The site on the glycine cleavage system H protein of Hydrogenovibrio crunogenus poses a problem of mixed chemistry. Aspartates and glutamates, which are costly to strip of water, lie beside greasy methionine, valine and proline side chains. A binder has to accommodate both at close quarters.

The target sequence: MSVLPSHLKYADSHEWVYLDEEGHAVVGITDFAQESLGDLMDVHLPEVGADIDQGEEIMSLESVKAASDIFSPLSGEVVAVNTELEDEPERVNDEPYDGGWLFKLAPHDLSEMDDLLSDVDYQGLIDQS

The starting design, a 63-residue minibinder: GPPPGSPAWRRERDIRTYRRFLRRLNAAIEEQIREGGPLATYERLVRLREKIQRKLARALAAQ

Predicted structure:
Amino acid sequence: MSVLPSHLKYADSHEWVYLDEEGHAVVGITDFAQESLGDLMDVHLPEVGADIDQGEEIMSLESVKAASDIFSPLSGEVVAVNTELEDEPERVNDEPYDGGWLFKLAPHDLSEMDDLLSDVDYQGLIDQS
Amino acid sequence: GPPPGSPAWRRERDIRTYRRFLRRLNAAIEEQIREGGPLATYERLVRLREKIQRKLARALAAQ
């Protein structure tokens, strides 16, 4: 089993998030999610400046097996996207918790972090699947 | 060959990656046709193949 980084918070839809030193939320998908999707061939990144609500569909990932919607773990404004994924979508597979990050938000409401799962609770969720 | 991590090295890696993706996409499309699977799945795979073909063409043109 892969080790879940303990400093992250997790959505039940398999997104992770942490707050960086600038207070921006960095978002990606878990190792469990990328394994389920298989090799990614395309990433449909959100537009910088877009405003998004917690739980709303914000982007999609595409493999031979599936097109998967990604849901934002927090409300906020998109402040950055990982443009390297346009030509290197496999970085999501290879480094889901590091170089495979998807987008960054300026959060609207940090109390929304309380709706997210700890690593322990998320581990319990994926152990049932 | 070019130094690892250089722009030329990344272009060569991308070319290999896109060619591998196209082989997998072609096989999946052929299987979809053979099995008579959902039209929406076929159309998605064809659109994805077209995008990867364009990425490969761009990478080859940059050499």

All structures and binding outcomes here are predictions, with no measured affinities behind them. Each candidate makes one or more swaps in the binder and is compared with the best design so far.

## Candidate 1: Phe21Trp

Problem: What does Phe21Trp do to affinity for the target?

Solution: Nothing meaningful; predicted affinity holds steady. Either ring, on the binder's first helix, rests against target Met41. Some contacts elsewhere drop away, including binder Lys55's salt bridge to target Asp42. The starting design stays.

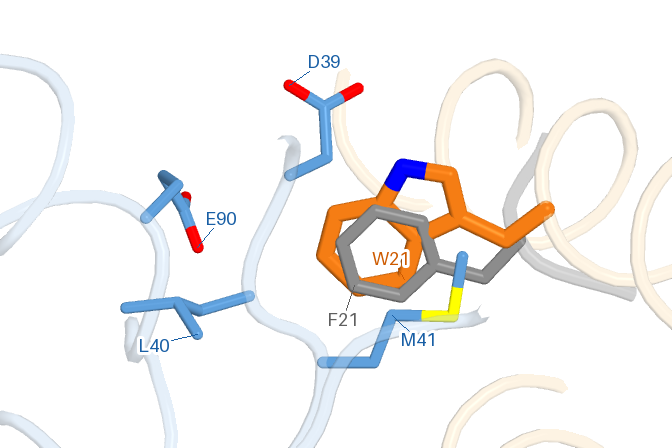
Phe21Trp, with the old side chain gray, the new one orange, and target Asp39, Leu40, Met41 and Glu90 blue. These views use one predicted model apiece and draw its polar contacts as dashes; the text follows the consensus of the predictions, so the two can differ.

## Candidate 2: Arg20Asn and Arg44Ile

Problem: Is binding lost with Arg20Asn and Arg44Ile?

Solution: Yes, predicted binding declines sharply. Binder Arg20 pairs with target Asp39, while Arg44, on the second helix, pairs with target Glu62 and hydrogen-bonds to the backbone of Ser63 and Val64. Without them, no reliable binding position emerges. Isoleucine cannot make those polar contacts, but either swap could be responsible.

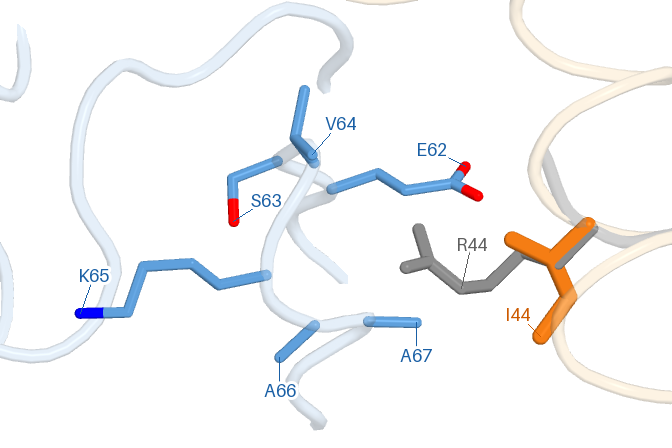
Arg44Ile, laid onto the earlier design's pose, beside target Glu62 through Ala67.

## Candidate 3: Lys55Ser and Arg58His

Problem: With Lys55Ser and Arg58His, is binding tightened or loosened?

Solution: Seemingly neither, as modelled. On the second helix, Lys55 reaches target Asp42 and the Glu86 backbone, and Arg58 grazes target Asp87. Neither replacement keeps a lasting contact, which suggests these links are dispensable. The swaps are not kept.

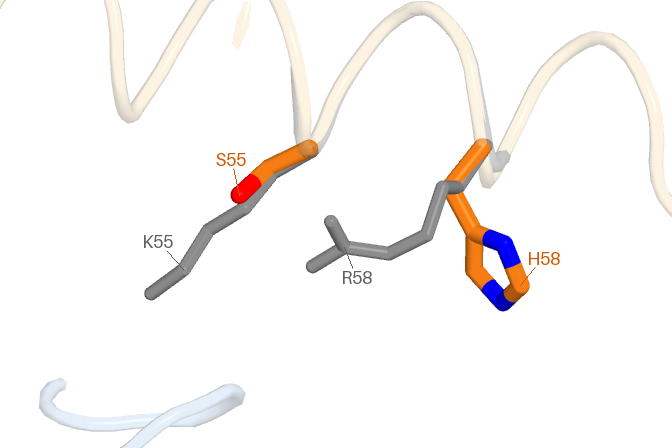
Lys55Ser and Arg58His, with the old binder laid onto the new pose and no target residue near enough to draw.

## Candidate 4: Asp14Arg

Problem: What does Asp14Arg do to affinity?

Solution: It raises predicted affinity. The first-helix aspartate only brushes target Asp87, whereas arginine settles against it. Trading a negative charge for a positive one probably suits this acidic patch, even though binder Arg20 loses its salt bridge to target Asp39. This becomes the best design so far.

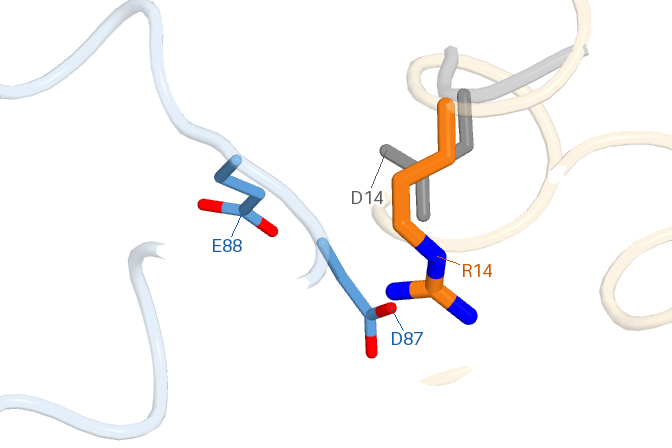
Asp14Arg beside target Asp87 and Glu88.

## Candidate 5: Leu48Asn

Problem: Is binding lost with Leu48Asn?

Solution: Yes, computed binding falls steeply. Leu48, on the second helix, nestles against target Met41 and Glu62. With asparagine the binder has no convincing placement, plausibly because a small polar amide is poor cover for methionine.

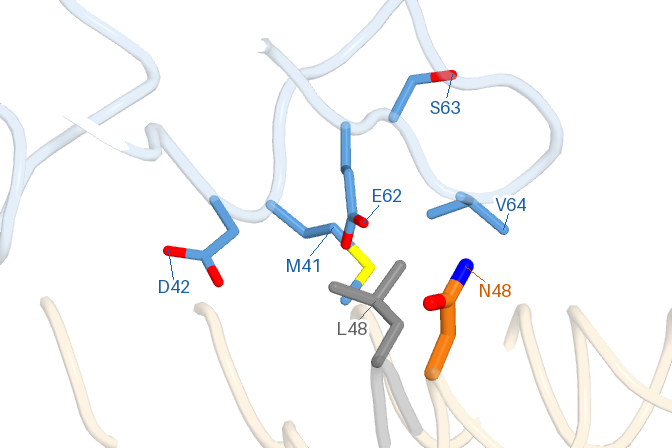
Leu48Asn near target Met41, Asp42 and Glu62.

## Candidate 6: Arg13Gly

Problem: With Arg13Gly, is binding tightened or loosened?

Solution: Apparently neither, in the prediction. Glycine gives up this first-helix position's salt bridges to target Glu88 and Glu90, while binder Arg20 regains target Asp39. These charge pairs may be minor or interchangeable. Arg13 stays.

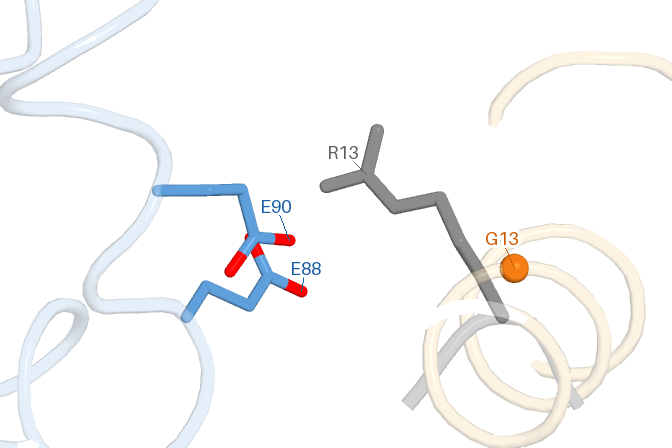
Arg13Gly beside target Glu88 and Glu90.

## Candidate 7: Leu48Arg

Problem: What does Leu48Arg do to affinity?

Solution: It greatly lowers predicted affinity. Leucine's fit against target Met41 and Glu62 gives way to an uncertain docking. Despite the nearby acids, a positive charge seems no substitute for nonpolar packing here.

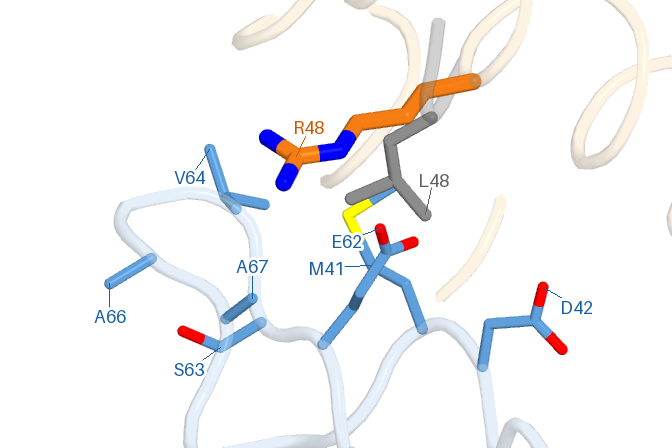
Leu48Arg among target Met41, Asp42, Glu62 and Val64.

## Candidate 8: Phe21Trp alongside Arg14

Problem: Is binding lost with Phe21Trp, now that the binder carries Arg14?

Solution: No, predicted binding is gained. Phenylalanine now touches target Met41 and Pro89, and the larger tryptophan extends to Glu90 as well. That broader coverage may outweigh contacts lost by binder Arg13, Arg14 and Lys55. The same swap is neutral in the starting design, so context appears to matter. Trp21 is carried forward.

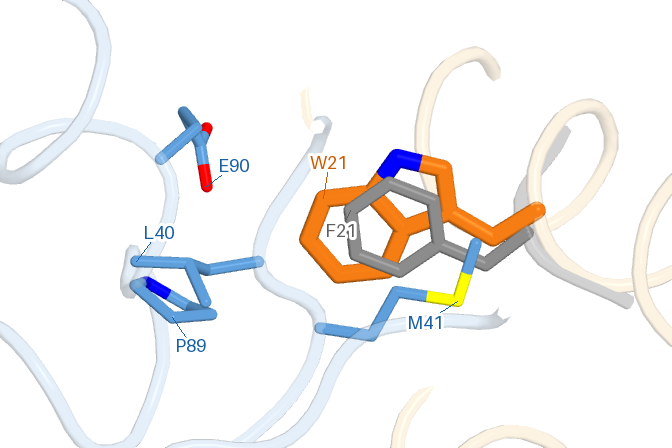
Phe21Trp against target Leu40, Met41, Pro89 and Glu90.

## Candidate 9: Trp21Leu

Problem: With Trp21Leu, is binding tightened or loosened?

Solution: Loosened a great deal, by the look of the prediction. Tryptophan spans target Met41, Pro89 and Glu90, but the leucine version cannot be placed with confidence. Being greasy is apparently not enough without a broad, flat ring.

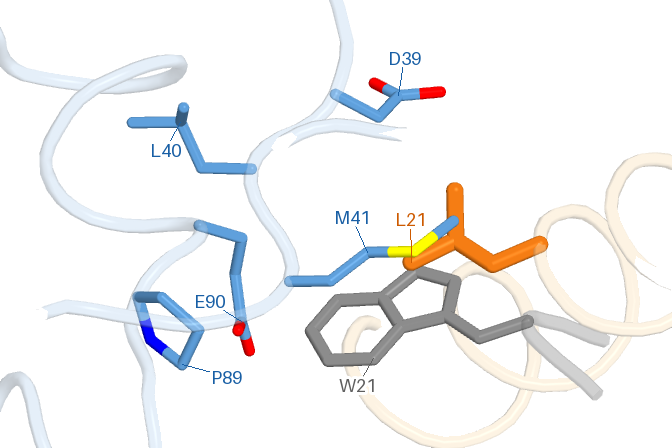
Trp21Leu near target Met41, Pro89 and Glu90.

## Candidate 10: Leu48Lys

Problem: What does Leu48Lys do to affinity?

Solution: It sharply lowers expected affinity. Once again, removing the leucine that lies against target Met41 and Glu62 leaves no dependable complex. Asparagine, arginine and lysine all bring a polar group to a spot that seems to need hydrocarbon.

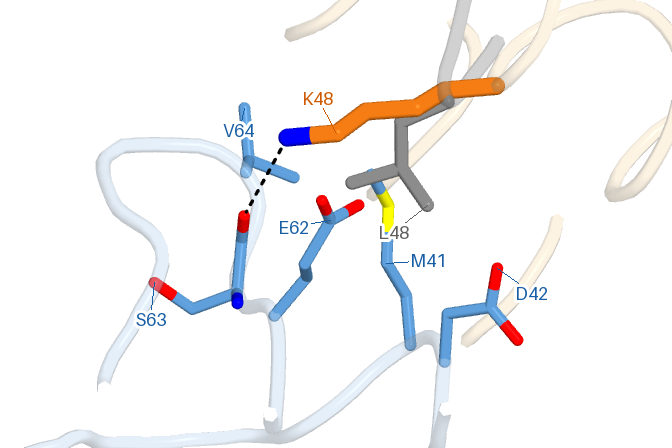
Leu48Lys near target Met41, Asp42 and Glu62.

## Candidate 11: Arg24Gln and Arg34Leu

Problem: Is binding lost with Arg24Gln and Arg34Leu?

Solution: No, modelled binding improves. Binder Arg24 forms a salt bridge with target Asp39; glutamine hydrogen-bonds to it instead and also leans on Met41. A neutral amide may suit this border between acidic and greasy surface. Position 34, further along the first helix, has no stable target contact before or after, but neither swap is tested alone. Both are carried forward.

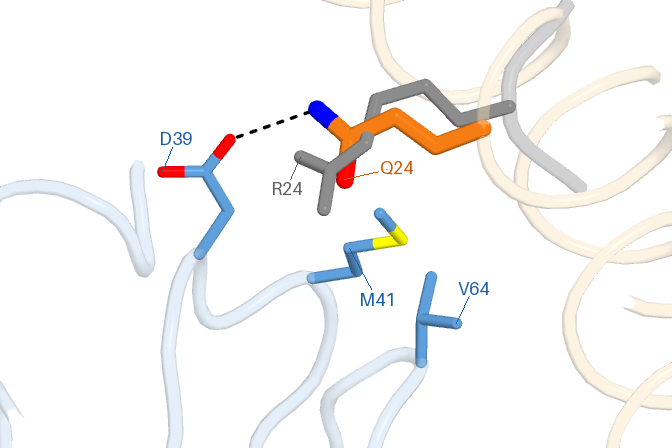
Arg24Gln beside target Asp39, Met41 and Val64.

## Candidate 12: Glu43Arg

Problem: With Glu43Arg, is binding tightened or loosened?

Solution: Seemingly neither, as computed. Neither residue at this second-helix position holds on to the target, so simply adding positive charge appears to achieve little. Glu43 stays.

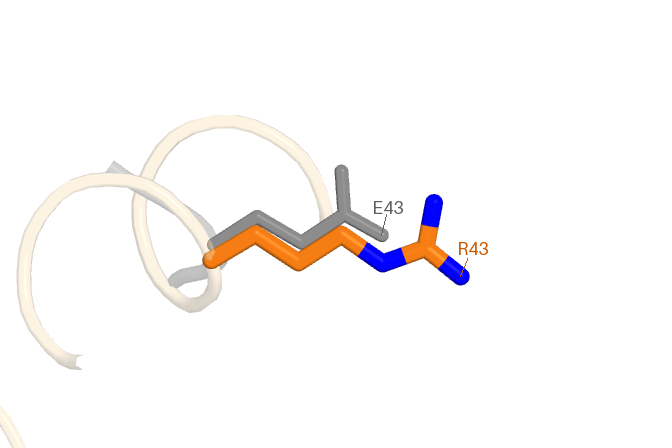
Glu43Arg, with no target residue close enough to draw.

## Candidate 13: Leu25Asn and Leu45Lys

Problem: What do Leu25Asn and Leu45Lys do to affinity?

Solution: They lower predicted affinity drastically. These leucines, one on each helix, meet target Val64, and Leu25 also covers target Met41. Asparagine keeps only the valine contact, and lysine merely skims it. New salt bridges from binder Lys51, Lys55 and Arg58 apparently cannot repay the lost packing, though each swap's share is unknown.

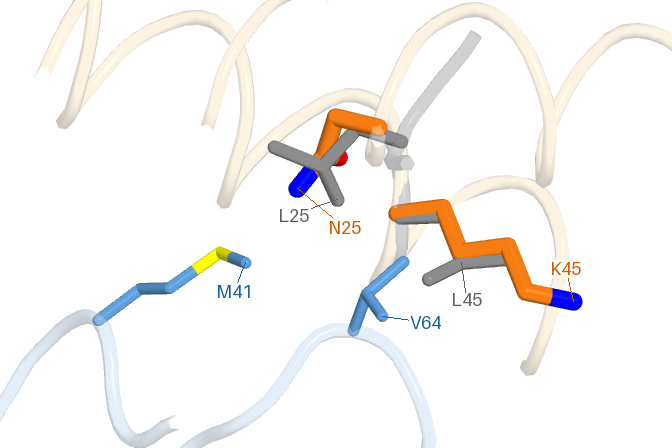
Leu25Asn and Leu45Lys beside target Met41 and Val64.

## Candidate 14: Trp21Arg and Gln24His

Problem: Is binding lost with Trp21Arg and Gln24His?

Solution: Yes, predicted binding declines heavily. Arginine keeps contact with target Met41, pairs with Asp39 and bonds to the Leu40 backbone, but abandons Pro89 and Glu90. Histidine touches target Val64 in place of Asp39 and Met41. Losing the tryptophan ring is a likely cause, given Trp21Leu, although histidine may contribute.

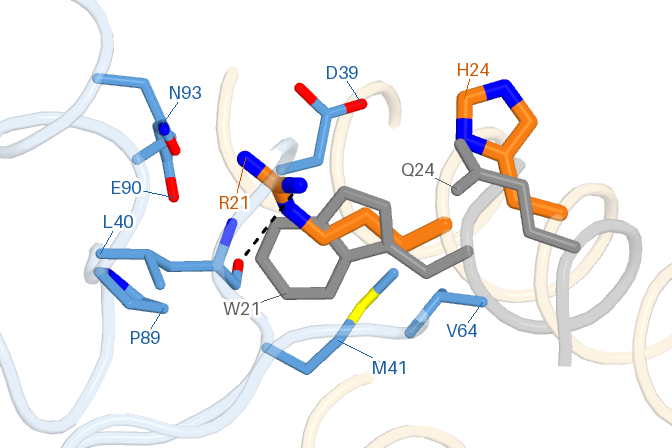
Trp21Arg and Gln24His among target Asp39, Leu40, Met41, Val64, Pro89 and Glu90.

## Candidate 15: Gln24Lys

Problem: With Gln24Lys, is binding tightened or loosened?

Solution: Loosened, going by the prediction. Lysine still lies against target Met41 and turns the hydrogen bond with Asp39 into a salt bridge, so contacts alone don't explain the decline. Perhaps a charged group costs more to dehydrate here, which would also fit the earlier arginine.

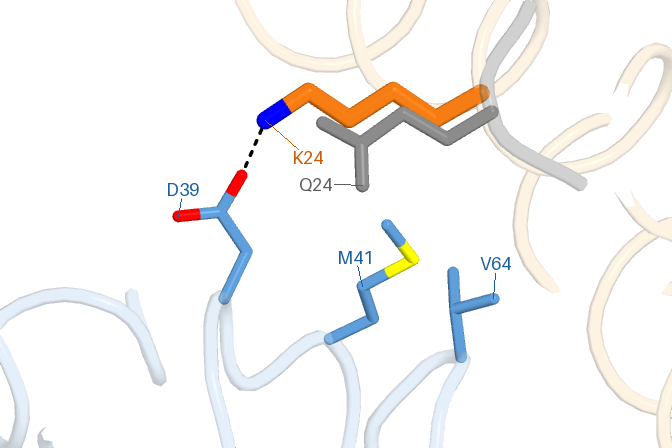
Gln24Lys beside target Asp39, Met41 and Val64.

## Candidate 16: Arg13Gln and Lys55Arg

Problem: What do Arg13Gln and Lys55Arg do to affinity?

Solution: They lower computed affinity. Position 13 loses only a glancing touch with target Asp94. Binder Arg55 keeps the bond to the target's Glu86 backbone and adds links to the Met41 backbone and Asp42, while binder Arg10 picks up target Glu88. These contacts do not account for the drop, and neither swap is kept.

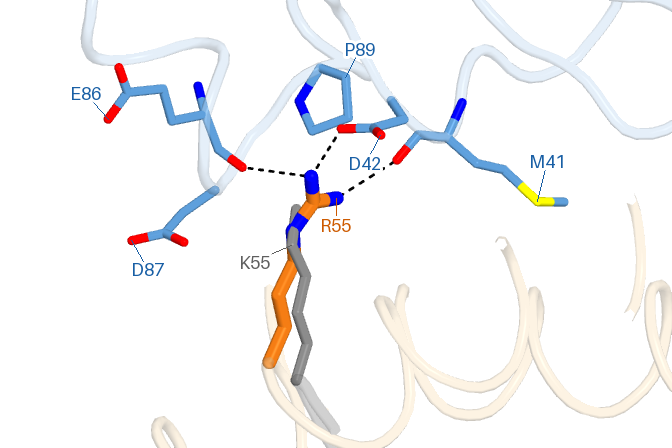
Lys55Arg near target Met41, Asp42 and Glu86.

## What this target wants

The best design overall is candidate 11, which carries Asp14Arg, Phe21Trp, Arg24Gln and Arg34Leu. It is predicted to bind far better than the start, with a confidently modelled interface.

Its sequence: GPPPGSPAWRRERRIRTYRRWLRQLNAAIEEQILEGGPLATYERLVRLREKIQRKLARALAAQ

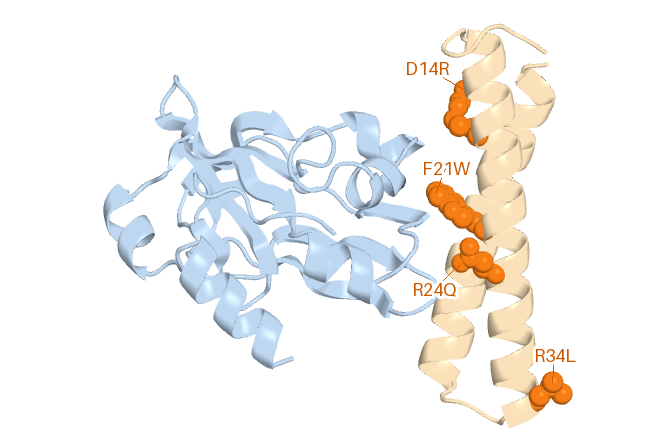
The final complex, with the target pale blue, the binder pale orange and side chains that differ from the start as orange spheres.

The predictions favor a nonpolar core over target Met41 and Val64, supplied by binder Leu25, Leu45 and Leu48. The evidence is clearest for Leu48, since the other two are only changed together. Binder position 21 does best with a large aromatic ring, with tryptophan covering target Leu40, Met41, Pro89 and Glu90.

Around that core, the predictions favor neutral glutamine at binder position 24, facing target Asp39, and arginine over aspartate at 14, although its contact with target Asp87 does not persist. Binder Arg44 looks worth keeping for its hold on target Glu62 and the neighboring backbone, though it is never changed alone. Binder Lys51 pairs with target Asp42 but is untested, and the contacts of binder Arg13 and Lys55 appear expendable.

What to avoid, on this evidence, is putting polar or charged residues in the core, removing the ring at 21, or trading packing for extra salt bridges. Acidic as this site is, predicted binding depends heavily on covering its greasy patch.